Reading substitutions in a minibinder against terephthalate 1,2-dioxygenase

The target is terephthalate 1,2-dioxygenase from Gammaproteobacteria.

Target sequence: MNQTQRERIEALYADYVAAIDEDRLEEWPAFFKEHCLYRITNRRDFDRGLKHGAMWANSLGMLKDRISALREANIYEDHTYRHITSAFRVLESNEQEAWVNANFLVIRTMQNGDMSLFAAGTYQDHIVFEGNDTYLAERIVICDSQKLDTLLAIPL

Starting binder: GSELRKFRKEIADVLLEALEDEKDISSNVRVGDYFAYIAVPFDDDDDDDDDIFYVNIDIWYNSGDKKKHTVINVIAESKDEFKEFIDRIR

Co-folded model of the target and the binder:
Amino acid sequence: MNQTQRERIEALYADYVAAIDEDRLEEWPAFFKEHCLYRITNRRDFDRGLKHGAMWANSLGMLKDRISALREANIYEDHTYRHITSAFRVLESNEQEAWVNANFLVIRTMQNGDMSLFAAGTYQDHIVFEGNDTYLAERIVICDSQKLDTLLAIPL
Amino acid sequence: GSELRKFRKEIADVLLEALEDEKDISSNVRVGDYFAYIAVPFDDDDDDDDDIFYVNIDIWYNSGDKKKHTVINVIAESKDEFKEFIDRIR
Repeated sequence: MNQTQRERIEALYADYVAAIDEDRLEEWPAFFKEHCLYRITNRRDFDRGLKHGAMWANSLGMLKDRISALREANIYEDHTYRHITSAFRVLESNEQEAWVNANFLVIRTMQNGDMSLFAAGTYQDHIVFEGNDTYLAERIVICDSQKLDTLLAIPL
Repeated sequence: GSELRKFRKEIADVLLEALEDEKDISSNVRVGDYFAYIAVPFDDDDDDDDDIFYVNIDIWYNSGDKKKHTVINVIAESKDEFKEFIDRIR
């Protein structure tokens, strides 16, 4: 992987988490290819090859509908979310694409100031470079916990 | 109650559209205190595979003072399996 591609992935990750954490959720689907895969699962199910999960989407339309669902469920958010991602590891790359892994941590801060771990796990990403644009063709979010009851609040 | 029956029927109608149209389908359904996000991604690479449907349904509803969330994820490996699943929802 060349340095320019590495910098583009770093910018993609920074912009991705900023859009979510700053409550600009309507911008989130545009980080993906029109035909894509976004999947939230847990380590146990993933290691067993199970296709179960909290979410499975394969198009921008589905991601947009997911954001609409989160807005329409009328889930009041008086919390702040903070994504922290590790440096990514390159598994394979060429001039057009890359397969990378990164760790993630999401902290939720309540209106009263209480902080808690919301989610932690690993991203398995397939990234595509098209001209000056960088997209997720695939993001598999692999959570360490099987308890994903609070996924109503945000994308990971 | 009658709201739950109507809610189940609306979910089944969305799924039936996905079965019949063989396209990516997503929809949000609200009936009373029941709300669902439904997504059925369609695999447009059909060179090697028969019809496989990944059915994702997120349901939010009130149980007393608490909002509850139920996730239903089903893999149907044929149109017949998908239809059987739809019939169980109705």

Every structure and outcome here is a computed view of the interface, and none comes from a bench measurement.

1. The first design puts Pro41Val + Tyr54Met on the binder's second and third strands. The starting binder has no reliable placement, so neither old residue has assignable contacts. The prediction is a far better binder, which becomes the running best. Val41 now rests against target Trp56, Asn58 and Met62, and Met54 against Trp56. Valine suits a strand better than proline, and flexible methionine can fit around an indole ring, so either or both may help.

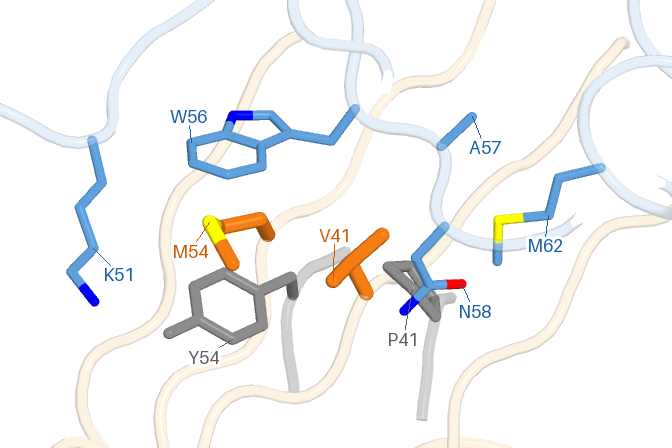
Pro41Val + Tyr54Met beside target Lys51, Trp56, Ala57, Asn58 and Met62, with old side chains gray, new ones orange and target residues blue. Only one of the repeated predictions is pictured each time, with dashes for its possible hydrogen bonds; the text follows the consensus of the predictions, so the two can differ.

2. Next comes Arg30Met + Phe35Ile. Binder Arg30 forms a salt bridge with target Glu72, while Phe35 lies against the target helix at Ala69 and Glu72. Model output shows essentially unaltered binding, so neither is kept. Met30 still touches Glu72 without the charge pairing, Ile35 meets Glu72 and Ala73, and binder Trp60 picks up target Ala69 and Leu70. The salt bridge may be dispensable, or the new packing may offset its loss.

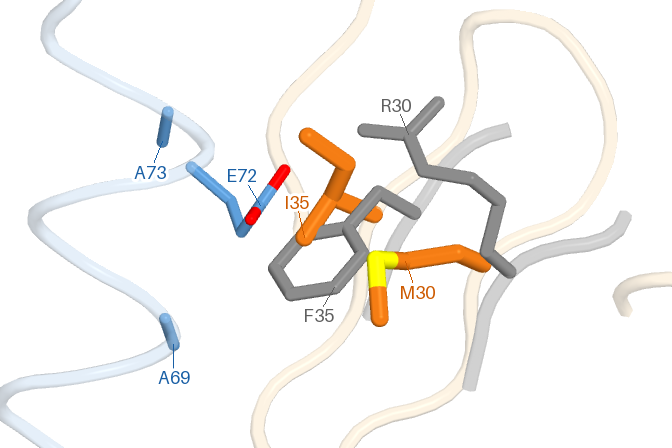
Phe35Ile + Arg30Met with target Ala69, Glu72 and Ala73.

3. In Ala39Gly + Trp60Ile, the old alanine only grazes target Trp56 and the old tryptophan sits on target Ala73. This variant's predicted grip is looser than the running best's, and it is dropped. Gly39 has no lasting contact, though Ile60 still reaches Ala73. Binder Tyr37 loses its hydrogen bond to the target Met62 backbone, and binder His69 leaves target Leu152. Glycine may destabilize the strand, or isoleucine may cover the helix less well.

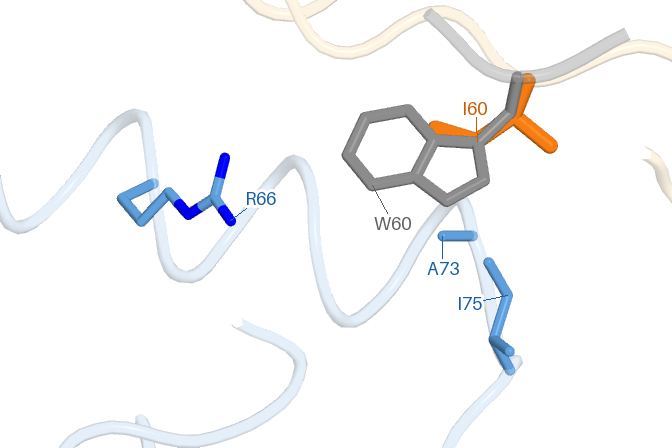
Trp60Ile with target Arg66, Ala73 and Ile75.

4. Ser27Tyr + Trp60Ile + His69Leu replaces binder residues that respectively brush target Asp65, rest on Ala73 and lie against Leu152. The result is a worse predicted binder, also set aside. Tyr27 and Ile60 keep the same partners, Leu69 only skims target Asp149, and binder Asn28 comes off target Ala69. Trp60Ile is common to this design and the previous one, which suggests the large ring matters, though it is never tested alone.

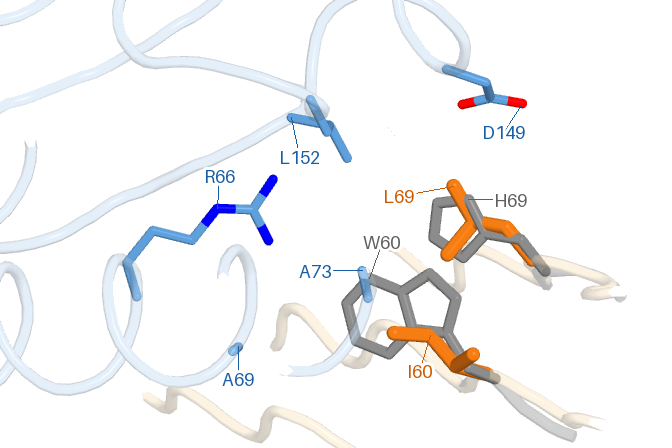
Trp60Ile + His69Leu with target Arg66, Ala69, Ala73, Asp149 and Leu152.

5. With Ser27Thr + Phe35Leu, the binder gives up a serine at the edge of target Asp65 and a ring against Ala69 and Glu72. Modelled binding is about the same, and the running best stands. Thr27 stays marginal, Leu35 shifts to Glu72 and Ala73, and binder Trp60 adds target Ala69 and Ile75. As in design 2, an aliphatic residue seems adequate at position 35, perhaps because Trp60 takes over Ala69.

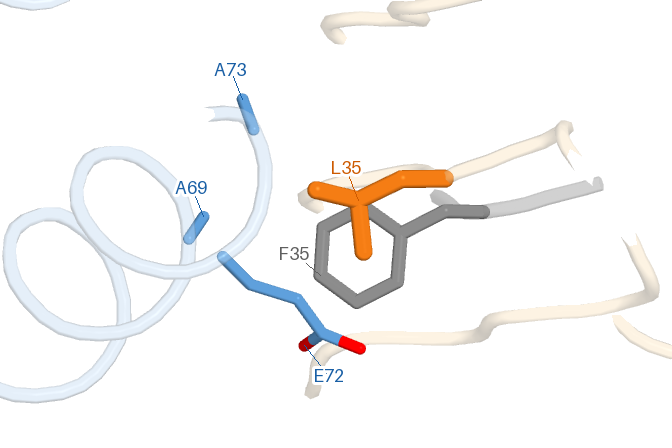
Phe35Leu with target Ala69, Glu72 and Ala73.

6. Asp24Ser alters a binder loop residue that hydrogen-bonds to target Asn58. The computed grip is tighter than before, making this the running best. Ser24 keeps the hydrogen bond, binder Val41 gains target Ala57, and Trp60 gains target Ile75, while binder His69 loses Leu152. A small neutral side chain may be cheaper to bury than a carboxylate and let the sheet settle more snugly. The Leu152 contact appears expendable.

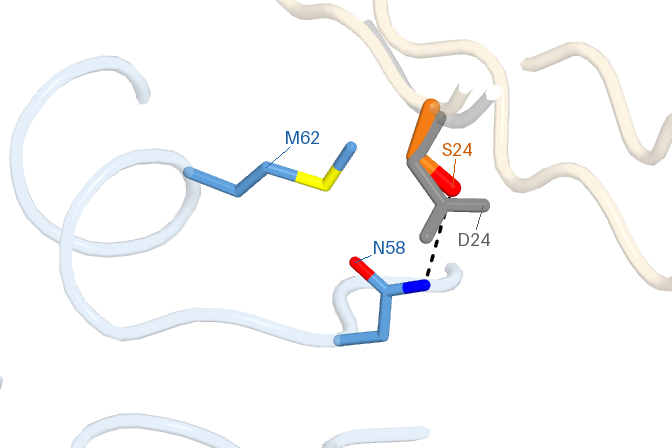
Asp24Ser with target Asn58 and Met62.

7. The next pair is Asn28Ser + Val71Pro. Binder Asn28 hydrogen-bonds to the target Asp65 backbone and touches Ala69, while Val71 is in slight contact with target Asp149 and Leu152. No real change in binding is predicted, and neither is retained. Ser28 loses the hydrogen bond and only grazes Ala69, and Pro71 just reaches Leu152. The Asn28 bond therefore looks optional.

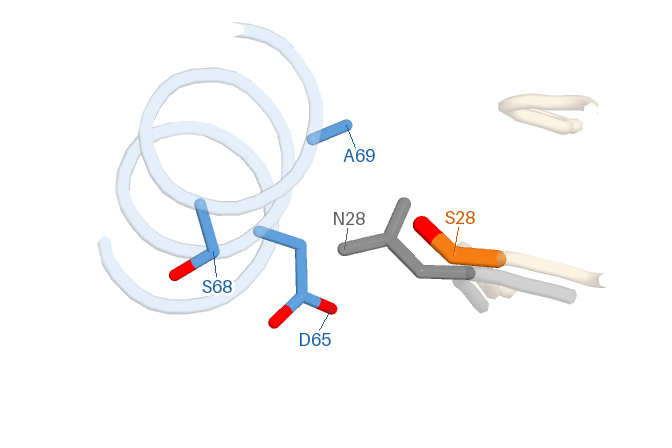
Asn28Ser with target Asp65, Ser68 and Ala69.

8. Ser27Asp + Tyr37Glu changes the serine near target Asp65 and a tyrosine that spans target Asp65, Arg66 and Ala69 while hydrogen-bonding to the Met62 backbone. The model shows severely impaired binding, and the design is discarded. The binder adopts a different pose, with neither new residue holding a contact. Losing the ring and bringing negative charge toward Asp65 are both plausible causes.

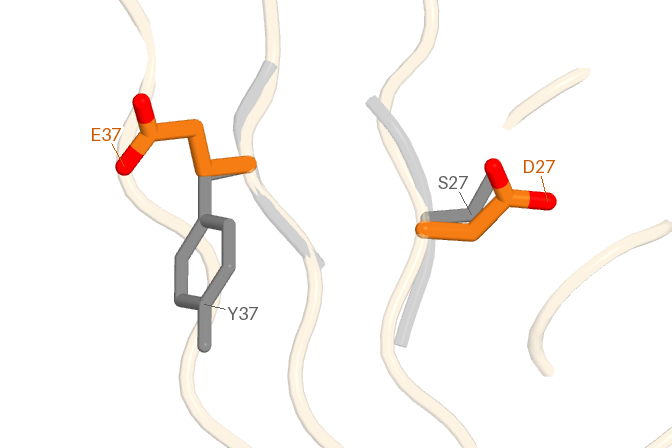
Tyr37Glu + Ser27Asp, with the earlier binder superimposed on this design's pose and no target residue near enough to draw.

9. Tyr37Phe + Ile52Asp + Ile75Val changes the same tyrosine, along with binder Ile52, which brushes target Lys51, and binder Ile75, which lies against Lys51 and His52. The predicted grip is tighter, and all three substitutions enter the running best. Phe37 keeps the helix packing without the hydroxyl's hydrogen bond, Asp52 forms a salt bridge with Lys51, and Val75 keeps its predecessor's partners. Binder Met54 also gains Lys51, while binder Asn73 leaves target Ala54. The new charge pair is an appealing explanation, but it is not isolated.

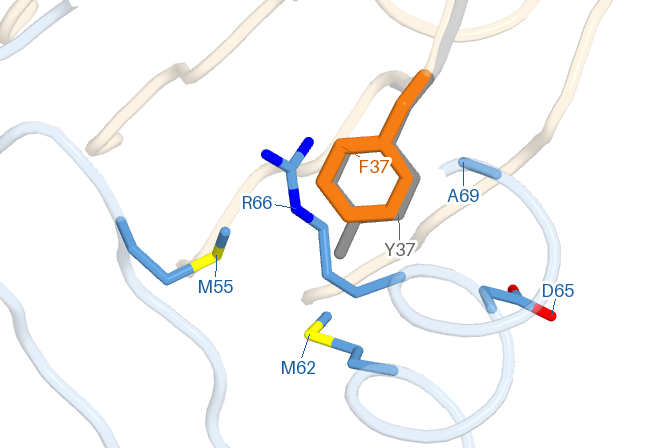
Tyr37Phe with target Met55, Met62, Asp65, Arg66 and Ala69.

10. Ser24Gln + Arg30Glu + Phe37Gln replaces the binder's hydrogen-bond partner for target Asn58, its salt-bridge partner for Glu72, and the ring over Asp65, Arg66 and Ala69. This is predicted to be a far worse binder and goes no further. Gln24 still bonds to Asn58, but Glu30 disengages, and Gln37 touches Ala69 and bonds to the Arg66 backbone. Binder Asn28 loses its bond to Asp65 and Val41 loses Ala57, though Asp43 gains packing on target Lys51. Repulsion from Glu72 and loss of the ring are likely contributors.

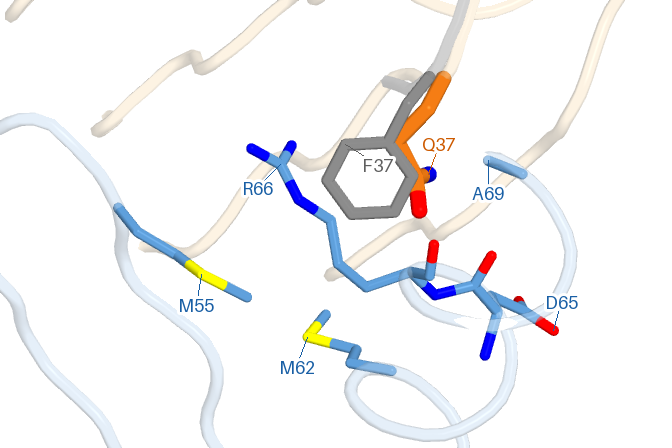
Phe37Gln with target Met55, Met62, Asp65, Arg66 and Ala69.

11. Ile25Leu swaps a first-strand binder residue that is just within reach of target Met62. Modelled binding is unaltered, so isoleucine stays. Leu25 makes the same glancing contact, and this peripheral spot probably cannot distinguish the isomers.

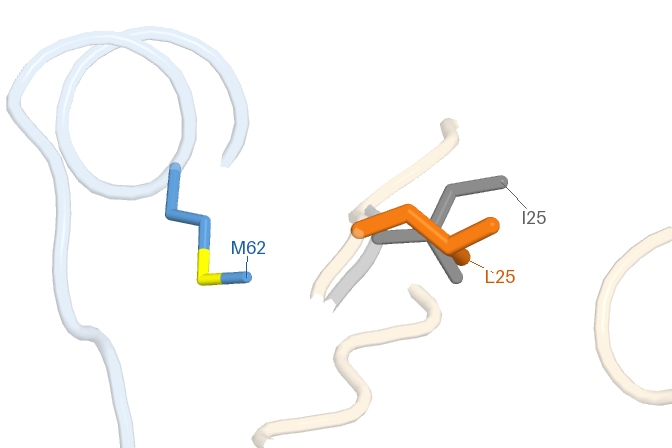
Ile25Leu with target Met62.

12. Phe7Ile + Asp51Leu changes the binder's first helix and a loop, where neither residue has a persistent target contact. The computed grip is no tighter or looser, and the pair is left out. The replacements also stay clear of the target, which likely explains the indifference.

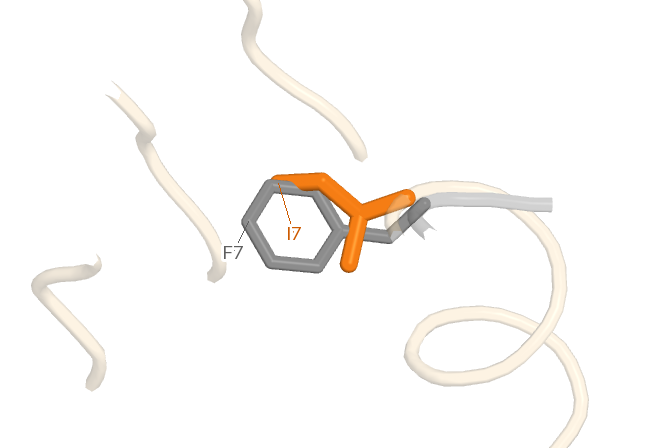
Phe7Ile, with no target residue close enough to show.

13. Ser26Pro replaces a first-strand binder serine that nestles against target Met62 and Asp65 and hydrogen-bonds to Asp65. The prediction is a far worse binder, so serine remains. Pro26 touches both residues but cannot donate a hydrogen bond. Binder Asn28 loses its contacts with Asp65 and Ala69, and Arg30 trades packing on target Glu72 for a bond to its backbone. This lone substitution probably both removes a polar anchor and distorts the strand.

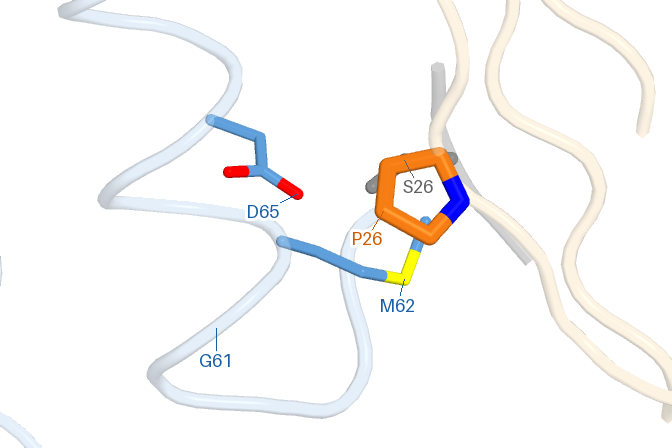
Ser26Pro with target Gly61, Met62 and Asp65.

14. Glu20Asn + Phe42Val + Glu84Lys involves both binder helices and the second strand, at positions with no regular target contact. Model output indicates about the same binding, and none is adopted. The new residues make no lasting contact either, so even the charge reversal seems too remote to matter.

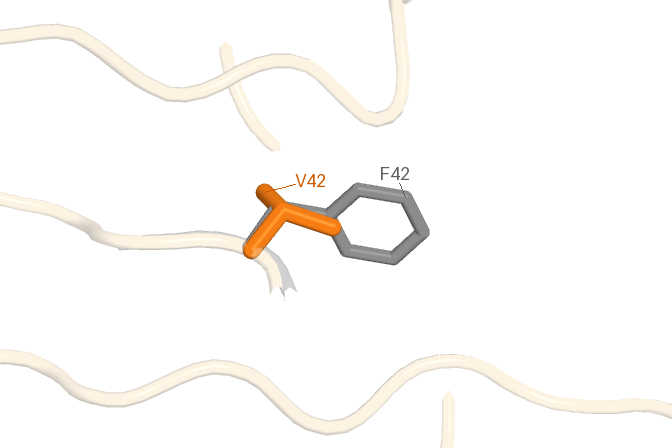
Phe42Val, with no target residue nearby to draw.

15. Val71Pro is now tried alone, on a fourth-strand valine that has no stable target contact in the running best. The predicted grip is no tighter or looser than before, and valine stays. Pro71 does settle against target Thr150, but, as in design 7, contact with this region appears to count for little.

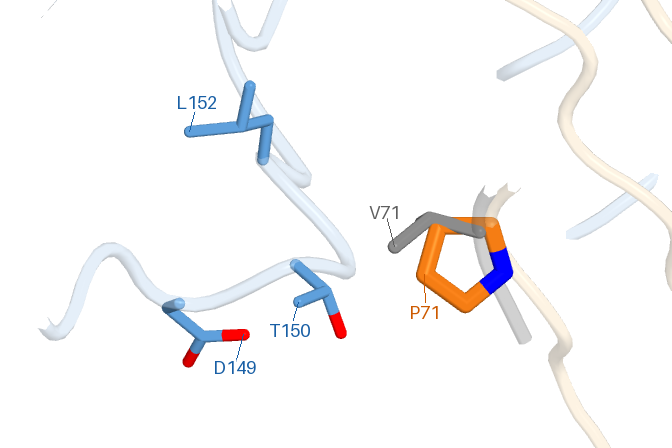
Val71Pro with target Asp149, Thr150 and Leu152.

16. In Asn28Tyr + Arg30Leu + Asn56Pro, the first two binder residues engage the target helix at Asp65, Ala69 and Glu72. Binder Asn56 touches target Met55 and hydrogen-bonds to the backbone of Gly53 and Trp56. The outcome is a worse predicted binder, which is not kept. Tyr28 lies on Ala69 and Glu72, Leu30 disengages, and Pro56 touches Met55 and Trp56 without the hydrogen bonds. Binder Phe35 moves from Glu72 to target Ile75, Asp43 loses its salt bridge to Lys51, and Trp60 leaves Ala73, while Asn73 gains target His52 and Gly53. Earlier designs tolerate losing the polar bonds at 28 and 30, so Pro56 is a reasonable suspect, though the other two could contribute.

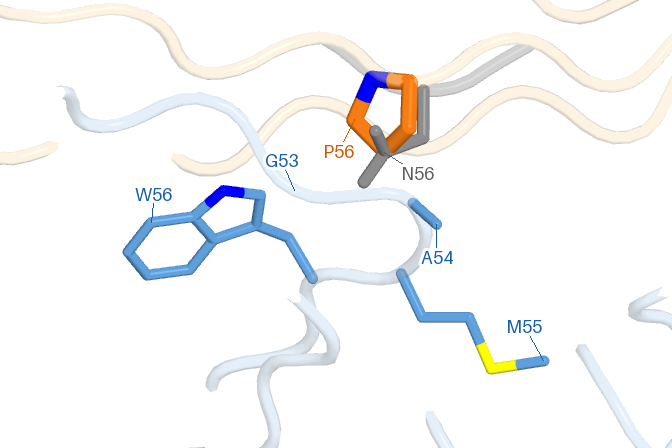
Asn56Pro with target Gly53, Ala54, Met55 and Trp56.

The best design overall is design 9, carrying Asp24Ser + Tyr37Phe + Pro41Val + Ile52Asp + Tyr54Met + Ile75Val. It has a confidently modelled interface and is predicted to bind far better than the start.

Final binder: GSELRKFRKEIADVLLEALEDEKSISSNVRVGDYFAFIAVVFDDDDDDDDDDFMVNIDIWYNSGDKKKHTVINVVAESKDEFKEFIDRIR

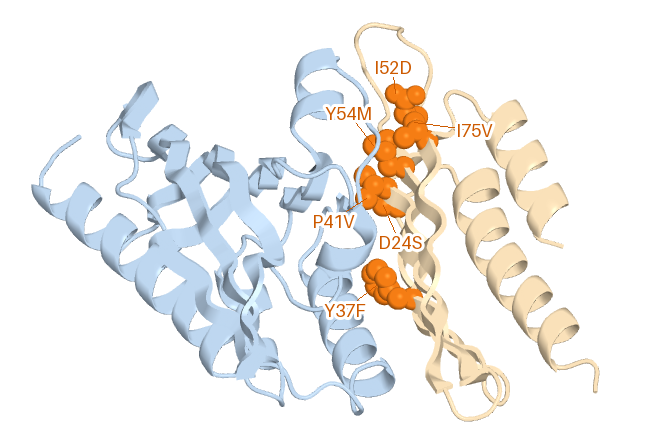
The whole final complex, with the target pale blue, the binder pale orange and side chains that differ from the start as orange spheres.

The predictions favor a binder sheet that covers the target's Lys51 to Asn58 stretch and its helix from Met62 to Ala73. Nonpolar binder residues Val41 and Met54 meet target Trp56, and Val75 meets Lys51 and His52. Against the helix, the favored choices are an aromatic ring at binder position 37, probably tryptophan at 60, and a hydrophobic residue at 35, where Phe, Leu and Ile all appear acceptable.

Around that packing, the models favor serine at binder positions 24 and 26, bonding to target Asn58 and Asp65, with Asn56 reaching the target backbone. Complementary charges complete the interface: binder Asp43 and Asp52 pair with target Lys51, Asp58 with Arg66, and Arg30 with Glu72, although that last pair seems replaceable.

The clearest thing to avoid is proline at binder position 26. Evidence from combined substitutions also argues against proline at 41 or 56, glutamate or glutamine at 37, and acidic residues at 27 or 30, near the target's carboxylates. Substitutions away from the interface, or new contacts around target Thr150, bring no predicted gain.